# Design review: a nanobody against a phage lysozyme

The target was a lysozyme from an unclassified Caudoviricetes phage: MKSGMNSEGLEVSGLDYFKQRVSDAFRIEKGSIPTARAYGSRLGELVDRNVDEDFQMSVYERILEAFEEPENDLLDGKLKTVSISTEGNKTLISVRCVFNGQDVELKGLTYE

The starting design was a nanobody (VHH) of 124 residues: QVQLQESGGGLVQAGGSLRLSCAASEHADSIIATGWFRQAPGKEREFVAAIYSNGMLLYYADSVKGRFTISRDNAKRTQYLQMSSLKPEDTAVYYCAALLRRGSVRDPDSYDYWGQGTQVTVSS

The two are predicted to dock like this:
Amino acid sequence: MKSGMNSEGLEVSGLDYFKQRVSDAFRIEKGSIPTARAYGSRLGELVDRNVDEDFQMSVYERILEAFEEPENDLLDGKLKTVSISTEGNKTLISVRCVFNGQDVELKGLTYE
Amino acid sequence: QVQLQESGGGLVQAGGSLRLSCAASEHADSIIATGWFRQAPGKEREFVAAIYSNGMLLYYADSVKGRFTISRDNAKRTQYLQMSSLKPEDTAVYYCAALLRRGSVRDPDSYDYWGQGTQVTVSS
């Protein structure tokens, strides 16, 4: 069972650790870590982008890319859906995946 | 040419559920996304939800998120809109539509083909 540490220095494993790995990979800009240039995602490129005809697909492609990158250590999960909606002037993104046969939802990804 | 047929509409009390279906003709290979729109009397047609042909990218209007779920069965060339926690404000004719060219899934003018519509009436 994979394990790591959260921001409070406590050990996390299993589903909670998987959720942390996804969150960290989405938050960190790909190429920003000199010793691990493949780690992270290109989701940061969507900040200040006009919401146009390609925006939803651009979000999906970057999430898929992050899940497929071996350095992100997410291959023990399987991406199922990306759900996009708006709330006021914010774009809300939810990700559903399967980990250890369990359905997992990650909410709270927001963009303005 | 794509032909779309909605079904599953009807009368339901507030708080109830309905499942709408949208079946596409055999010429469906070029569809990029399938969407649901609704139109209440005296109002413009408004976006409800869309699902891309890969089955993995979903988009919802703010007014229905958490209550409606869009899904697709590729083998049957059918998409579904599961509506739960229905409110009188959800009363409308619901249309499915197919997007064959790149465009905004929220914009009805981007859609190339439309179904005939199915009435959903939510009573208080």

All structures and binding outcomes described here came from computation, not measurement. Residues are numbered sequentially along each chain, without an antibody numbering scheme.

The site consisted of a target strand, roughly L79 to E87, and an adjacent helical face bearing E53, D54, Q56, M57 and Y60. In the starting model, the binder's M56 and L58 in CDR2 and its framework Y60 formed backbone hydrogen bonds with target V82 or I84. Binder L57 reached both strand and helix, framework D62 and K65 met the far end of the strand, and R102 in CDR3 formed a salt bridge with target D54. Each round started from the best design so far, and substitutions were carried forward only where stated.

1. G55P replaced a CDR2 glycine that only grazed target T81. Predicted binding was much weaker, and the variant could not be placed on the target with confidence. Proline restricts the backbone and removes an amide hydrogen, so it may have prevented the turn leading into the binder's paired strand.

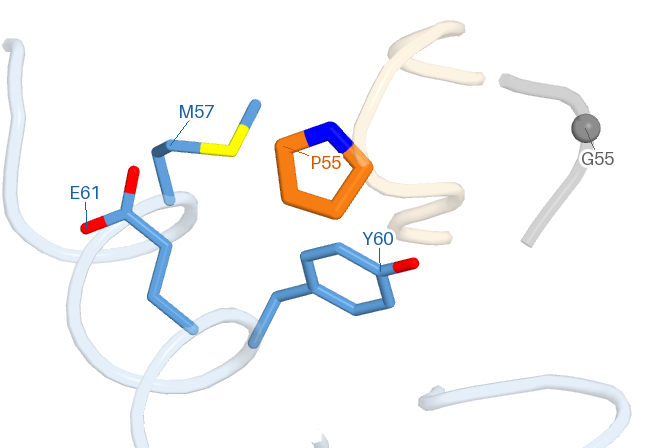
G55P overlaid on the earlier pose near target M57, Y60 and E61, with the old residue in gray, the new side chain in orange and target residues in blue. Each close-up shows one of several predicted models, with close polar atoms joined by dashes; the text counts only contacts that most of the models share.

2. Y59H changed a CDR2 tyrosine that lay against target Q56, I84 and S85. Predicted affinity was about the same. Histidine kept only the I84 contact, which suggested that a smaller ring was sufficient. Elsewhere, binder N54 and R106 gained hydrogen bonds to target Y60 and the I84 backbone, respectively, perhaps offsetting some lost packing and the loss of binder K65's salt bridge with target E87.

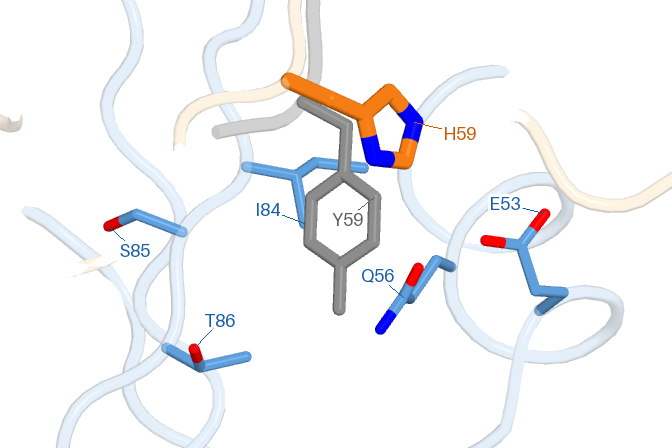
Y59H with target E53, Q56, I84, S85 and T86.

3. M56L altered a CDR2 methionine that touched target Y60, L79 and K80 and paired with the backbone of V82. The variant was predicted to bind far more weakly, and its position on the target was uncertain. Leucine is also hydrophobic, but it is shorter and branched, so methionine's reach and flexibility probably mattered.

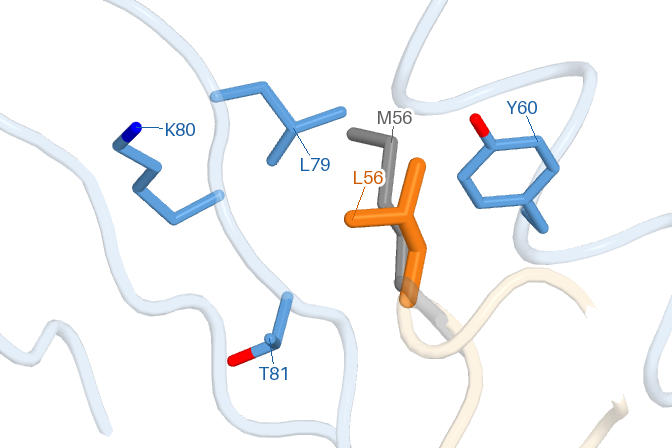
M56L with target Y60, L79, K80 and T81.

4. L58T replaced the CDR2 leucine that rested on target T81 and S83 while its backbone bonded to V82 and I84. The substitution was predicted to be very harmful, and no reliable complex emerged. Threonine generally suits strands, but it may have offered too little nonpolar surface to cover this one.

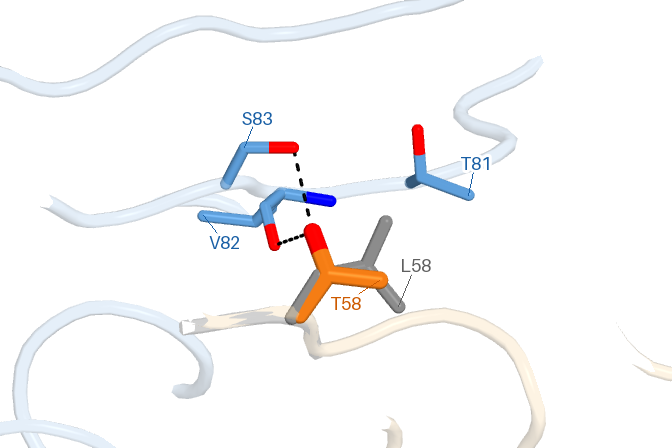
L58T with target T81, V82 and S83.

5. N54S shortened a CDR2 asparagine in marginal contact with target Y60. Predicted affinity was much lower, with no dependable binding geometry. So light a contact did not explain the loss, although an effect on the CDR2 turn was possible.

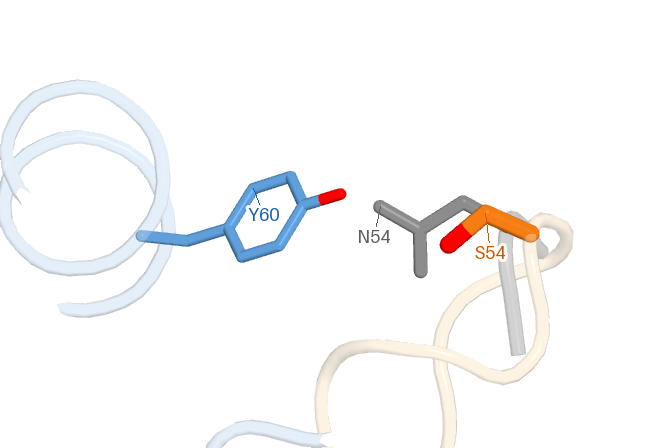
N54S beside target Y60.

6. R106S removed a CDR3 arginine that just brushed target T86. Predicted binding was stronger, and this became the best design so far. Serine made no persistent contact with the target, so new interactions did not account for the gain. The long, charged arginine may have been costly to accommodate while contributing little.

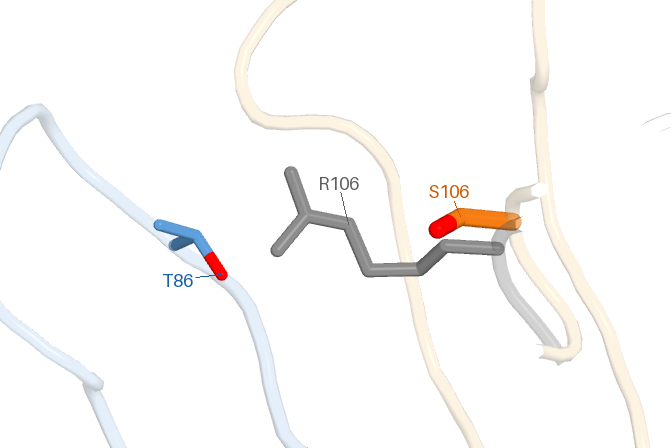
R106S near target T86.

7. N54D put a negative charge on the CDR2 residue that lightly touched target Y60. The variant was predicted to bind more weakly. Aspartate nevertheless hydrogen-bonded to that tyrosine and packed against it, and binder R102 gained contacts with target D54, M57 and E61, while the binder's own Y60 lost its packing against target S83. The contacts gave no clear explanation, though partly removing a carboxylate from water may have cost more than they returned.

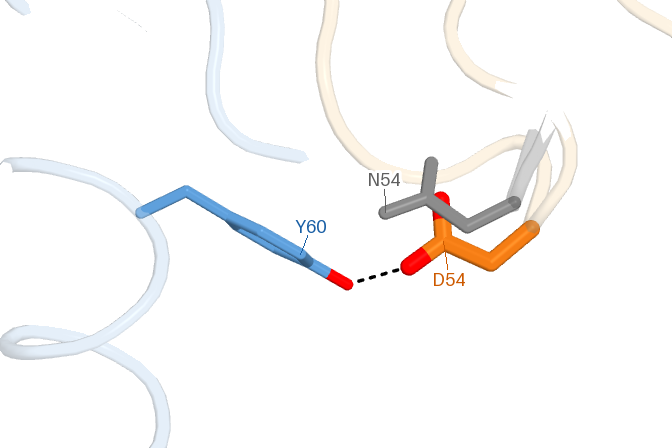
N54D beside target Y60.

8. R102H replaced the CDR3 arginine that formed a salt bridge with target D54. The substitution was predicted to be harmless, but offered no advantage. Histidine only skimmed target E53 and D54. The salt bridge apparently contributed little, as is common for charge pairs exposed to water.

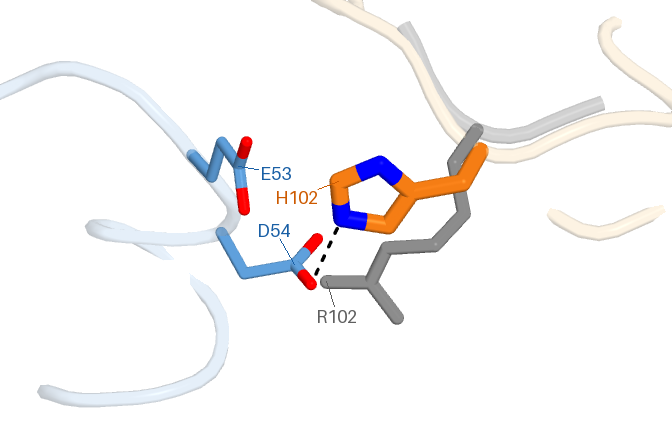
R102H with target E53 and D54.

9. Y59N exchanged the CDR2 ring lying against target Q56, I84 and S85 for a small amide. Predicted affinity was far lower. Asparagine made a hydrogen bond to target Q56 but kept none of the packing. Since the tolerated histidine had retained I84, covering that hydrophobic residue was probably the main job of this position.

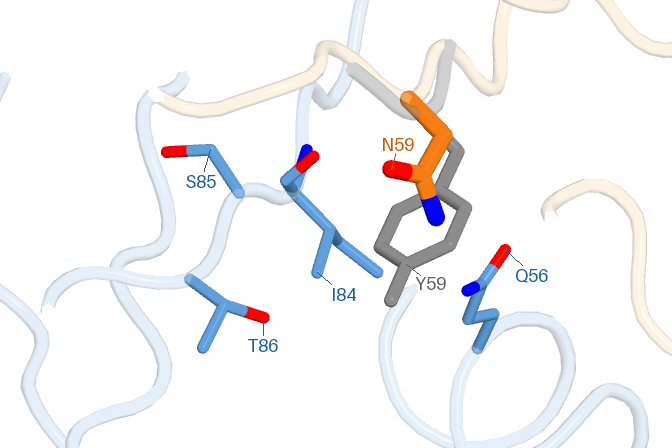
Y59N with target Q56, I84, S85 and T86.

10. Y52W enlarged a CDR2 aromatic residue that sat against target M57. The variant was predicted to bind more tightly, and W52 joined S106 in the best design so far. Tryptophan touched both Q56 and M57 on the target helix. Binder N54 also gained a hydrogen bond to target Y60, binder K65 gained one to the target T86 backbone, and binder R102 packed against target E53. The broader ring may have seated the whole interface better.

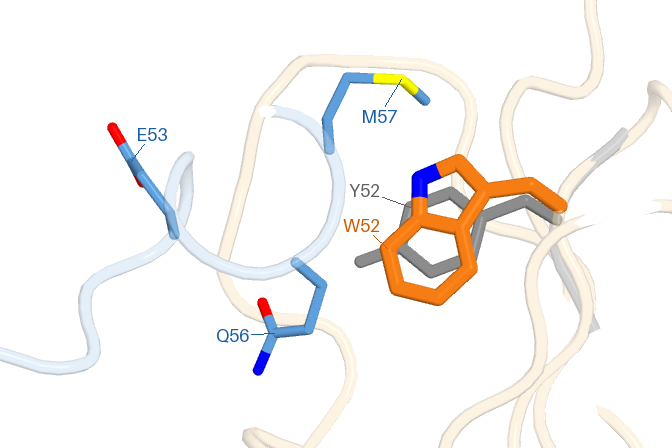
Y52W with target E53, Q56 and M57.

11. S104H changed a CDR3 serine that scarcely reached target E53. Predicted binding was essentially unchanged, so serine stayed. Histidine packed against target D52 and E53 and hydrogen-bonded to the E53 backbone. At this polar edge of the site, the added contacts may simply have replaced equally good ones with water.

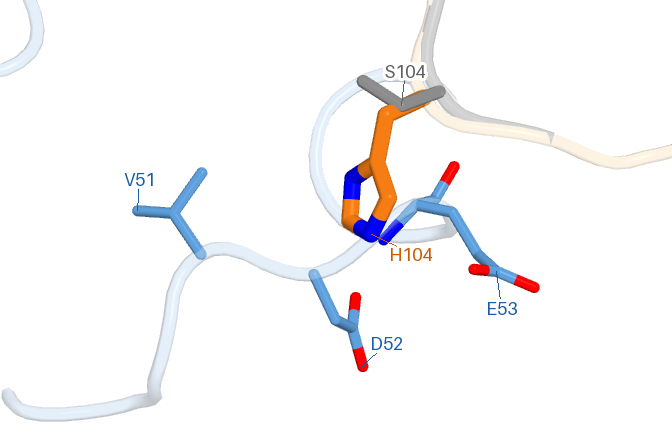
S104H with target V51, D52 and E53.

12. R102H was made again, now in the W52 design, where the arginine lay against target E53 and formed salt bridges with both E53 and D54. Predicted affinity held about level. Histidine had no lasting target contact, and binder K65 lost its hydrogen bond to target T86. This reinforced the inference that the arginine's charge pairing was dispensable.

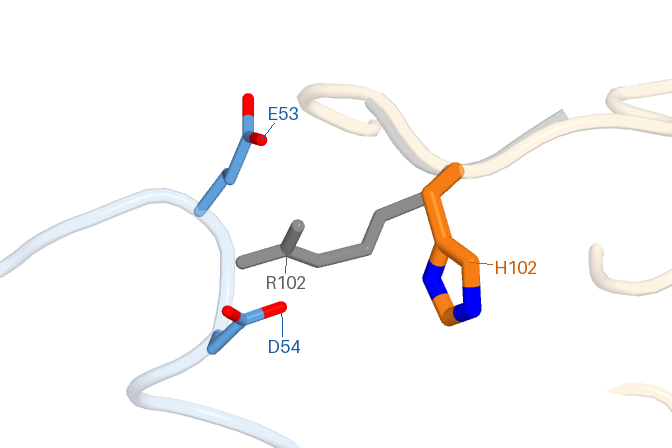
R102H near target E53 and D54.

13. L57Y replaced the CDR2 leucine nestled among target Q56, M57 and Y60 on the helix and V82 and I84 on the strand. Predicted binding was far weaker, and the binder had no well-defined placement. This largely hydrophobic groove probably lacked room for a longer, rigid side chain with a polar tip.

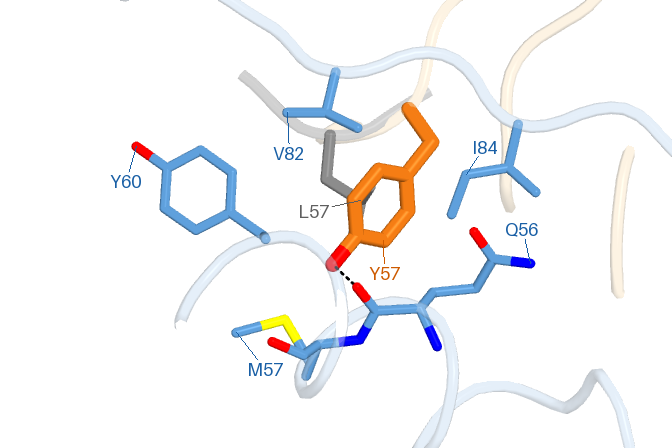
L57Y with target Q56, M57, Y60, V82 and I84.

14. L58W put a large ring in place of the CDR2 leucine that covered target T81 and S83 and paired with V82 and I84. The variant was predicted to bind much more weakly, and its contacts could not be assigned reliably. Together with L58T, this suggested a need for a medium-sized nonpolar side chain, with tryptophan perhaps too bulky to let the backbones meet.

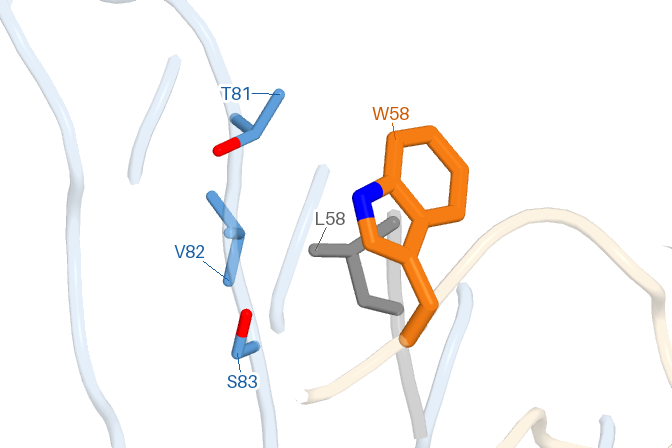
L58W with target T81, V82 and S83.

15. W52V and S104N were made together, changing the CDR2 tryptophan on target Q56 and M57 and the CDR3 serine at the fringe of target E53. The pair was predicted to be very harmful and left the bound arrangement uncertain. Loss of the aromatic surface was a plausible cause, given that position 104 had tolerated histidine, but neither substitution was tested alone.

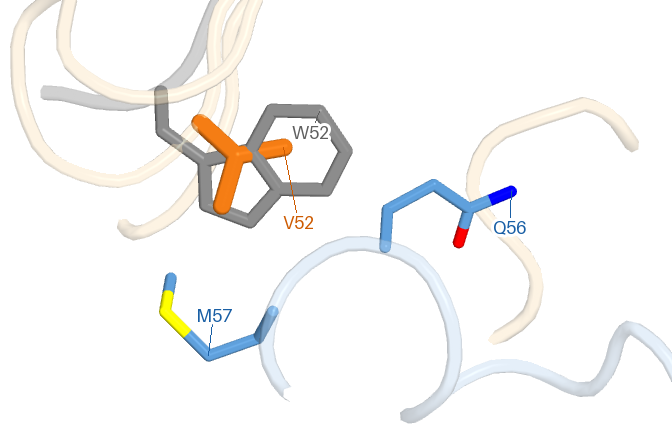
W52V overlaid on the earlier pose, with target Q56 and M57.

16. M56Y and R102F introduced two aromatic rings. The CDR2 methionine had contacted target Y60, L79, K80 and the V82 backbone, and the CDR3 arginine had paired with target E53 and D54. Predicted affinity was much lower, and no trustworthy model of the complex resulted. The earlier sensitivity of position 56 made M56Y the likelier cause, although a penalty from phenylalanine beside two acidic residues could not be excluded.

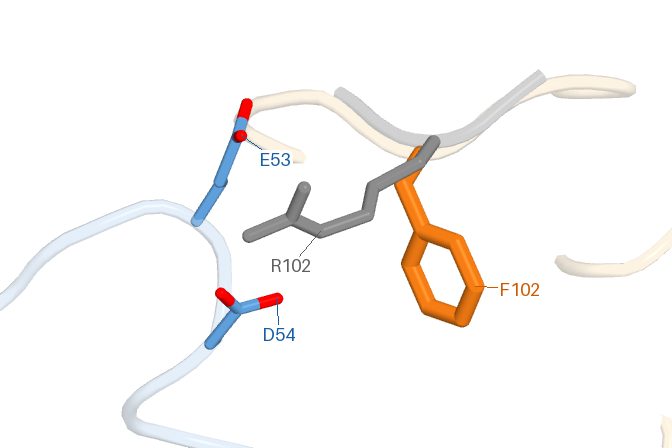
R102F overlaid on the earlier pose, with target E53 and D54.

17. N54D and S106Y were combined, replacing a CDR2 asparagine that now hydrogen-bonded to target Y60 and a CDR3 serine with no consistent target contact. Predicted affinity was higher, and both substitutions were kept. Binder D54 retained the hydrogen bond and added packing against target Y60. Binder Y106 lay against target E53 and Q56 and hydrogen-bonded to Q56, while binder S104 and the V105 backbone gained hydrogen bonds to target E53. Binder W52, L57 and Y59 all gave up their packing against Q56. Closer engagement of the helix by CDR3 may have driven the gain, since N54D alone had been predicted to be harmful. However, that test preceded W52, and S106Y was never made alone, so neither substitution could be credited separately.

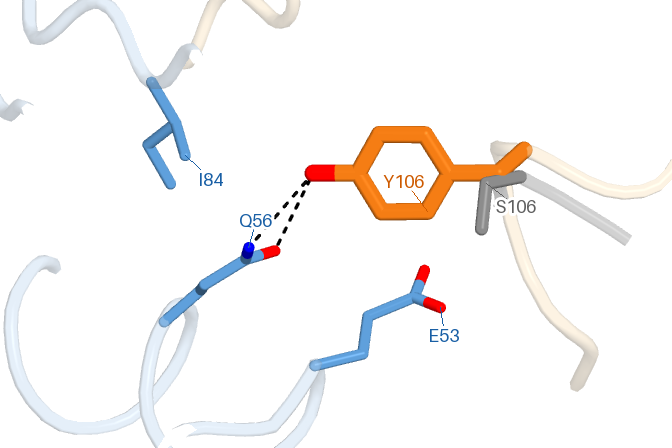
S106Y with target E53, Q56 and I84.

The best design overall came from round 17: QVQLQESGGGLVQAGGSLRLSCAASEHADSIIATGWFRQAPGKEREFVAAIWSDGMLLYYADSVKGRFTISRDNAKRTQYLQMSSLKPEDTAVYYCAALLRRGSVYDPDSYDYWGQGTQVTVSS

It differed from the start by Y52W, N54D and R106Y, the last reached by way of serine. It was predicted to bind far more tightly than the starting nanobody, and its interface was modelled with confidence.

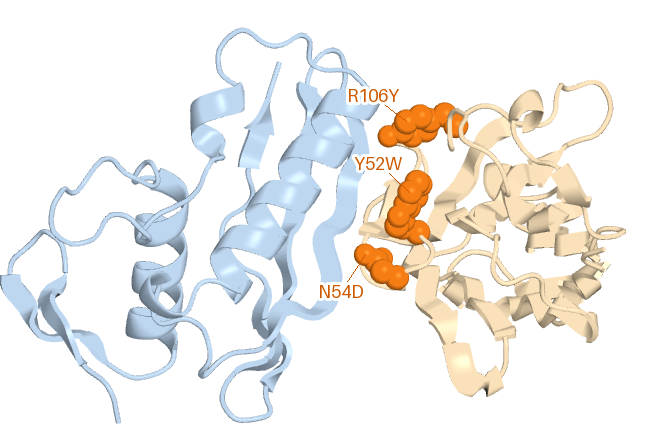
The whole final complex, with the target in pale blue, the binder in pale orange and the side chains that differ from the start as orange spheres.

For this target, the predictions favored a binder that paired its backbone with target V82 and I84 through positions 56, 58 and 60, with closely fitted side chains along that stretch. The preferred residues were a flexible methionine at 56, a leucine at 57 in the groove between helix and strand, another leucine at 58 over target T81 and S83, and a ring at 59, either tyrosine or histidine, against target I84. In the preceding turn, glycine was favored over proline at 55. Binder position 54 suited asparagine, with aspartate favored only in the company of W52 and Y106.

On the helical face, the predictions favored a large aromatic residue at binder position 52 against target M57 and, alongside binder D54, a tyrosine at 106 reaching target E53 and Q56. Binder positions 102 and 104 each accepted histidine with little change, so neither the salt bridges nor extra contacts at that acidic edge appeared to be a priority. The predictions argued against changing the size or shape of binder residues 56 to 58, against serine at 54 and proline at 55, and against giving up the ring at 59 or, less certainly, at 52.